Nanobody mutations at the interface with an anti-sigma factor antagonist

The starting design is a 122-residue nanobody (VHH) that sits on a largely helical face of an anti-sigma factor antagonist from Alphaproteobacteria. All structures and outcomes are computed, not measured.

Target sequence: MEYQVDVKEDVFEAKLSEKITFSDLDGFREMVKRMVASHSENNIVDLSAVEFIDSAGLGMLLLARDEISKTSANLTLRSPQGQVKRMFSVARFDQMFEIDNS

Starting design: EVQLVESGGRLVRTGGSLRLSCAASGRNISGYLVGWFRQAPGKEREVVAAIFGSVDSKWHADFVKGRFTISRDNAKNTVYLQMNSLKPEDTAVYYCAALKVSPGEQIPSLYWGQGTQVTVSS

Modelled complex:
């Protein structure tokens, strides 16, 4: 997993790429800590460049949701594609997350 | 291959408590995303809670937050749903599901239990 962060007032955007798997746990946790520490009202995880997610990756997204839910901020998952979009459908992430399919 | 068997569903009064169990066999489910779902007659199946043990993450739907708690016992290969302060609108068949996506797979392995009926009376 690679990611790029763009922080503007009230918006923290993380654009992820490649794969989200168990080996990415430490890097993903650091990203979430940065997200919380930014105190942004709107937090976006852009998945448009993510090619693959395994079940550990799905669990990491649940971790991010749990951490953000302890604040007054929002979390949006943006543009899941291909295999990631299929996994979100199977896991019913539409019932768990705000998803922007733009 | 994984088999899931739910148990613990029964009739209870409003305000009561239940613990549902999802016992797994065949494989260790600690590497799976495990969820509790419910379906009332004529309604869409909805997710209630989820747990992924390898990263110690849990999720609960807002409509049960503070009342229901998902947990696991790895020694028994079992996931639980503790249900407190039950309301008539919690009446449904409760299902557990286990999901695993292996590297390179386009279609996940998804296993469902048969369901257990929870009925909450006024």
């Amino acid at each position: 997993m690679e990611y790029q962060v763009d922080v503007k007032e009230d918006v923290f955007e993380a654009k992820l790429s490649e794969k989200i798997t168990f080996s990415d746990l430490d890097g993903f946790r650091e990203m979430v800590k940065r997200m919380v520490a930014s105190h942004s009202e709107n937090n976006i995880v852009d998945l448009s460049a993510v090619e693959f997610i395994d079940s550990a990756g799905l669990g990491m997204l649940l971790l991010a949701r749990d951490e953000i839910s302890k604040t007054s901020a929002n979390l949006t998952l943006r543009s899941p594609q291909g295999q990631v979009k299929r996994m979100f459908s199977v896991a019913r992430f539409d019932q768990m997350f705000e998803i922007d399919n733009s | 291959e994984v088999q899931l068997v739910e148990s613990g569903g029964r009739l209870v009064r409003t305000g009561g408590s239940l613990r549902l169990s999802c016992a797994a066999s065949g494989r260790n489910i600690s590497g799976y995303l495990v969820g509790w779902f419910r379906q009332a007659p004529g309604k869409e199946r909805e997710v209630v809670a989820a747990i992924f043990g390898s990263v110690d993450s849990k999720w609960h739907a807002d409509f049960v937050k503070g009342r229901f708690t998902i947990s696991r016992d790895n020694a028994k290969n079992t996931v639980y749903l503790q249900m407190n302060s039950l309301k008539p609108e919690d009446t449904a068949v409760y299902y557990c599901a286990a999901l695993k996506v292996s590297p390179g797979e386009q279609i996940p392995s998804l296993y469902w239990g048969q369901g257990t009926q929870v009925t909450v009376s006024s």

Numbering is sequential along each chain, without an antibody scheme. In CDR2, binder F52, V55, S57 and W59 lie along the target helix spanning S55 to R65, and L33 of CDR1 meets target L58. In CDR3, binder L99, V101 and P108 together cover target F52, D54, M87, V90 and A91, while binder Q106 hydrogen-bonds to target R86. Framework residues F37, R45 and V47 engage target R92, Q95 and M96.

(1) The predicted binding verdict for E105W is much worse than the starting design. Binder E105 only grazes target F52 and Q83, yet with tryptophan the nanobody cannot be placed reliably. Those slight contacts do not explain so large a loss.

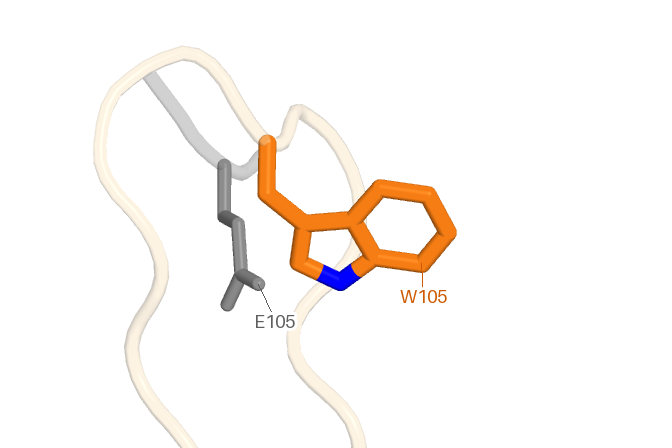
E105W is shown with the old side chain in gray and the new in orange; target residues, blue in close-ups, are too distant to be drawn here. Dashes in these pictures mark polar contacts in a single prediction; the discussion ignores those that don't recur across predictions.

(2) Within the binder, K58H is expected to leave affinity about the same. Lysine lies at the fringe of target D66, and histidine remains peripheral, brushing target L62 and D66. The working design is unchanged.

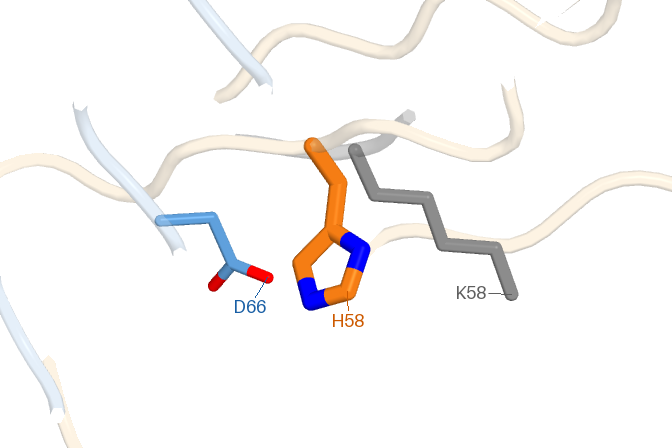
K58H is shown with target D66.

(3) G104W is predicted to be roughly indistinguishable from the working design and is not kept. Glycine lightly touches target F52, whereas tryptophan finds no lasting partner. The hydrogen bond from binder Q106 to target R86 disappears without evident cost.

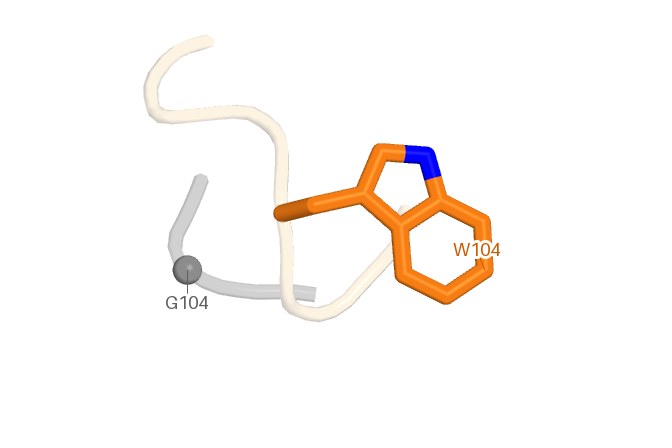
G104W is shown with the old binder laid onto the new pose and no target residue near enough to draw.

(4) The computed effect of S57A on affinity is beneficial, and the mutation enters the working design. Alanine gives up serine's hydrogen bond to the backbone of target G59 but still rests against target L62 and L63. Burying a hydroxyl beside these leucines may cost more than the bond repays.

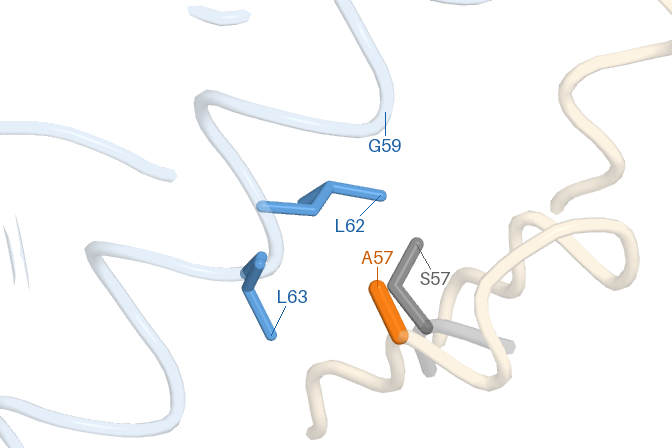
S57A is shown with target G59, L62 and L63.

(5) For A50F/L99V, the modelled verdict is much weaker binding. Binder position 50 goes from skimming target L62 and M96 to pressing on A91 and M96, while binder position 99 keeps target V90 but exchanges A91 for M87. The pose shifts, and despite some new contacts, binder V47 loses its backbone hydrogen bond to target Q95 and its packing on M96. The larger ring may displace the nanobody, but neither mutation is isolated, and both are dropped.

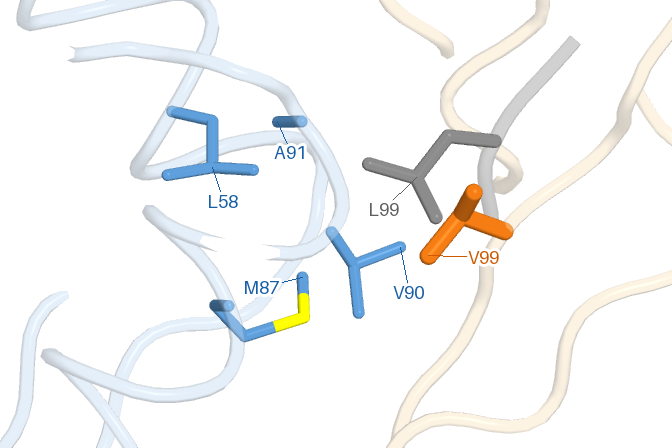
L99V is shown with target L58, M87, V90 and A91.

(6) The A57Y mutation greatly decreases predicted affinity. Tyrosine retains alanine's contacts with target L62 and L63 and reaches D66, and further contacts form elsewhere. These additions do not account for the loss; a bulky ring may simply fit poorly so close to the helix. Alanine stays.

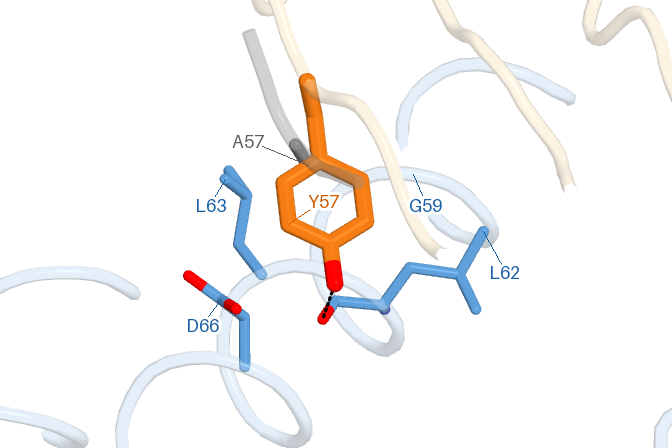
A57Y is shown with target G59, L62, L63 and D66.

(7) K58T/P103E is expected to bind about as tightly as the working design and is not adopted. Where proline only brushes target F52, binder E103 packs against it and forms a salt bridge with target K19. Binder T58 remains marginal to target D66, and both it and binder W59 lose touch with target L62. Gains and losses may cancel.

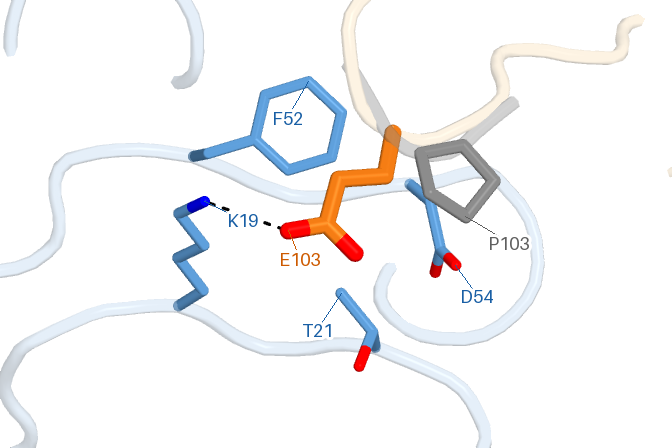
P103E is shown with target K19, T21, F52 and D54.

(8) The predicted effect of K58L on affinity is detrimental, so lysine stays. Both side chains make only glancing contact with target L62 and D66. Packing offers no explanation, but leucine may forfeit a loose electrostatic attraction to that aspartate.

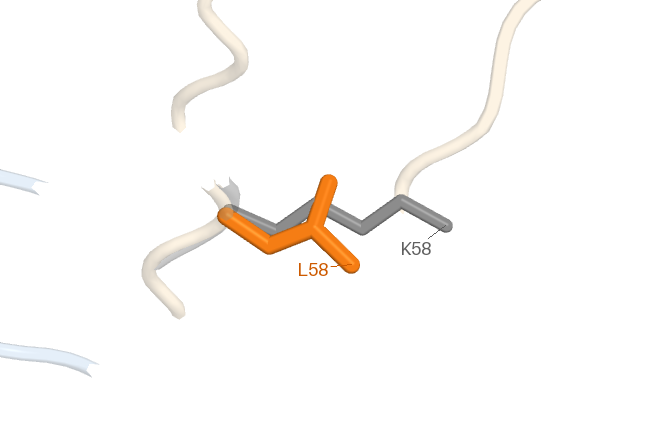
K58L is shown with no target residue near enough to draw.

(9) The computed verdict on K58T alone is weaker binding, and it is discarded. Threonine keeps a faint contact with target D66 and loses that with L62. Like leucine, and unlike lysine or histidine, it cannot carry a positive charge. The result also suggests that P103E offsets a penalty in candidate 7.

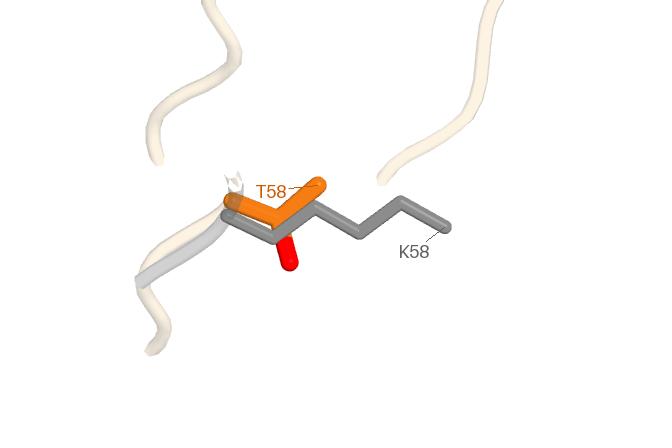
K58T is shown with no target residue within drawing distance.

(10) Within the binder, L33K sharply lowers modelled affinity and is rejected. In the working design, leucine sits loosely among target L58, L62, A91 and F93. Lysine packs against target A91, while binder F52 moves from target S55 and A56 toward L58, L62 and F93, and binder W59 leaves target R65. A charge in these nonpolar surroundings is probably costly.

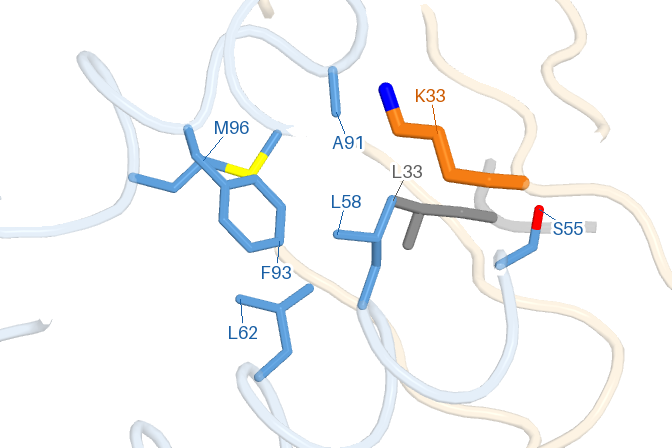
L33K is shown with target S55, L58, L62, A91, F93 and M96.

(11) G104E is predicted to bind much like the working design, which keeps glycine. The slight contact with target F52 gives way to no stable contact. As with tryptophan, the side chain appears to contribute little.

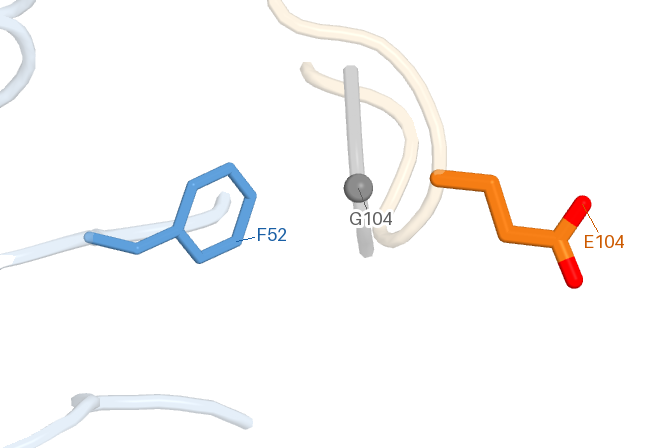
G104E is shown with target F52.

(12) The expected effect of K100H/L110D on affinity is unfavorable, and the pair is dropped. Binder position 100 grazes target S55 before and after, whereas binder D110 sits more closely against target V90 than leucine does. A carboxylate beside valine is a plausible cause, although the mutations are not separated.

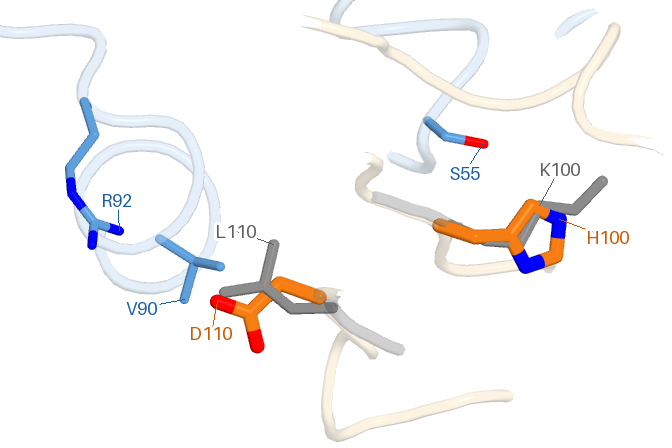
K100H/L110D is shown with target S55, V90 and R92.

(13) For L99D, the predicted verdict is far weaker binding. Leucine lies against target V90 and A91, and aspartate leaves no dependable pose. This hydrophobic patch probably cannot compensate for stripping water from a charged group. Leucine is retained.

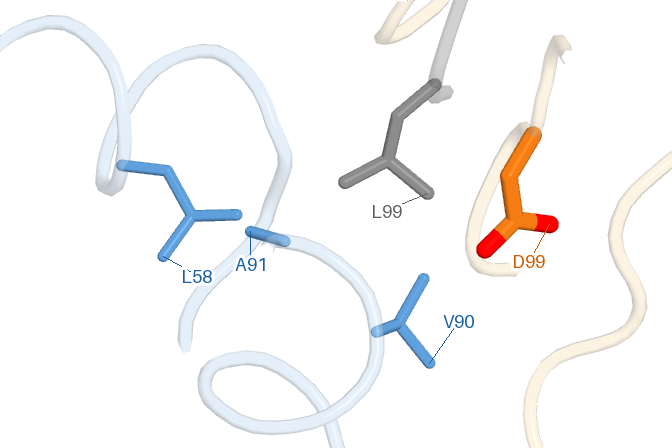
L99D is shown with target L58, V90 and A91.

(14) The V55L mutation increases computed affinity and is carried forward. Valine in the working design packs only against target L25, whereas leucine also reaches G59 and M60. Its extra length appears to fill a nonpolar space between the target's helices.

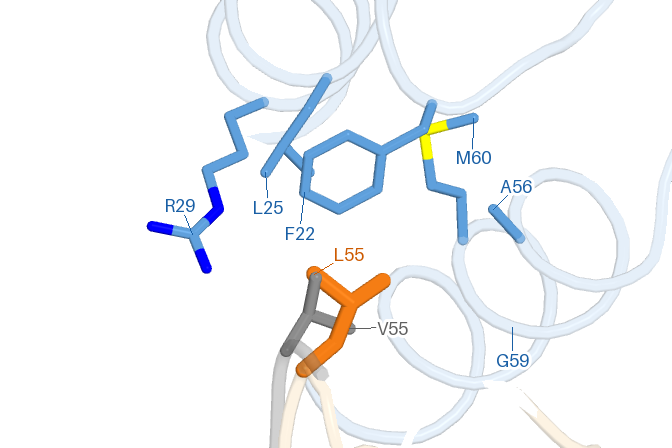
V55L is shown with target F22, L25, R29, A56, G59 and M60.

(15) L55N is expected to bind far more loosely than the working design, so leucine stays. Its packing on target L25, G59 and M60 dwindles to weak touches on those residues and R29. Asparagine is similar in size but polar, which supports a need for hydrophobicity here.

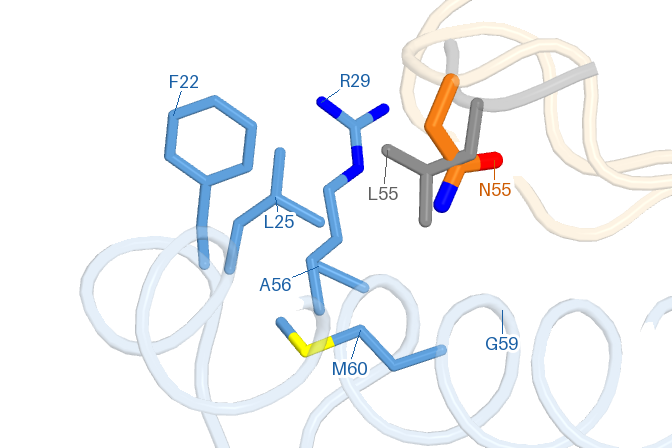
L55N is shown with target F22, L25, R29, A56, G59 and M60.

(16) The modelled effect of F52Q/S102T on affinity is beneficial, and both mutations are kept. Binder Q52 covers target S55, A56 and G59 as phenylalanine does, and binder T102, like serine, only skims target F52. Binder A57 gains contact with target G59. A slimmer glutamine may let CDR2 settle closer, but neither mutation can be credited alone.

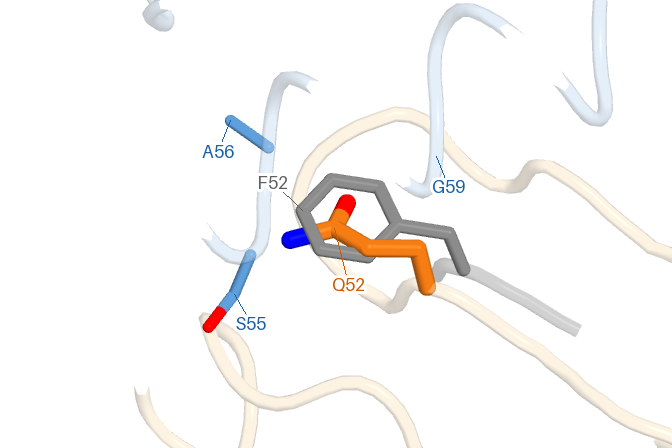
F52Q is shown with target S55, A56 and G59.

(17) The predicted verdict on G53I/K100L/P103E is improved binding, and all three join the working design. Binder position 53 has no persistent contact in either form, and binder position 100 still only grazes target S55. Binder E103 preserves proline's packing on target F52 and adds packing and a salt bridge with target K19. Candidates 7 and 9 suggest that this bridge helps, though the other mutations may contribute.

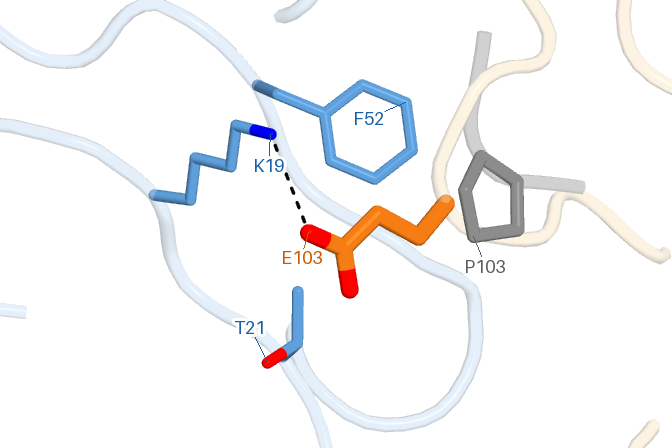
P103E is shown with target K19, T21 and F52.

Candidate 17 is the best design overall, carrying F52Q/G53I/V55L/S57A/K100L/S102T/P103E. It is predicted to bind far better than the starting design, and its interface is modelled with confidence.

Final design: EVQLVESGGRLVRTGGSLRLSCAASGRNISGYLVGWFRQAPGKEREVVAAIQISLDAKWHADFVKGRFTISRDNAKNTVYLQMNSLKPEDTAVYYCAALLVTEGEQIPSLYWGQGTQVTVSS

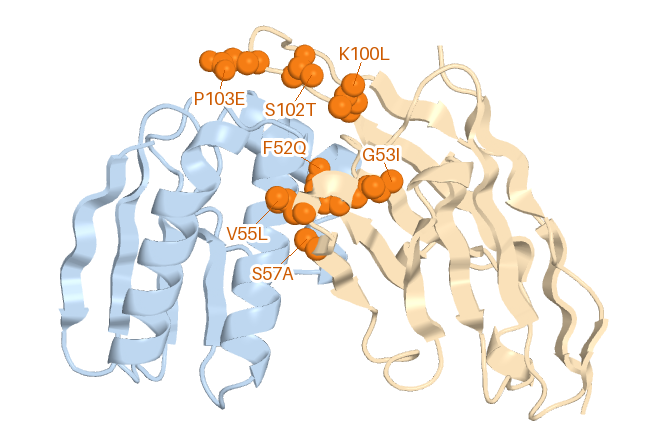
The final complex is shown with the target in pale blue, the binder in pale orange and the side chains that differ from the start as orange spheres.

The predictions favor a binder that covers this target's helices with well-fitted nonpolar side chains. Binder position 55 favors leucine, which in the final design contacts target F22, L25, A56, G59, M60 and L63. Binder position 57 favors a small alanine against target G59 and L63. Leucines suit binder position 33, by target L58, and position 99, over target V90 and A91. Binder F37, V47, W59, V101 and P108 also carry the interface, although no candidate tests them.

Among polar choices, the predictions favor glutamate at binder position 103, opposite target K19, and lysine or histidine at position 58, near target D66. Glutamine is accommodated at binder position 52, though it, like E103, is tested only in combination. Binder position 104 gains nothing from either replacement. The binder changes to avoid are lysine at 33, aspartate at 99, a polar amide at 55, a bulky ring at 57, leucine or threonine at 58, tryptophan at 105, and the pairs A50F/L99V and K100H/L110D.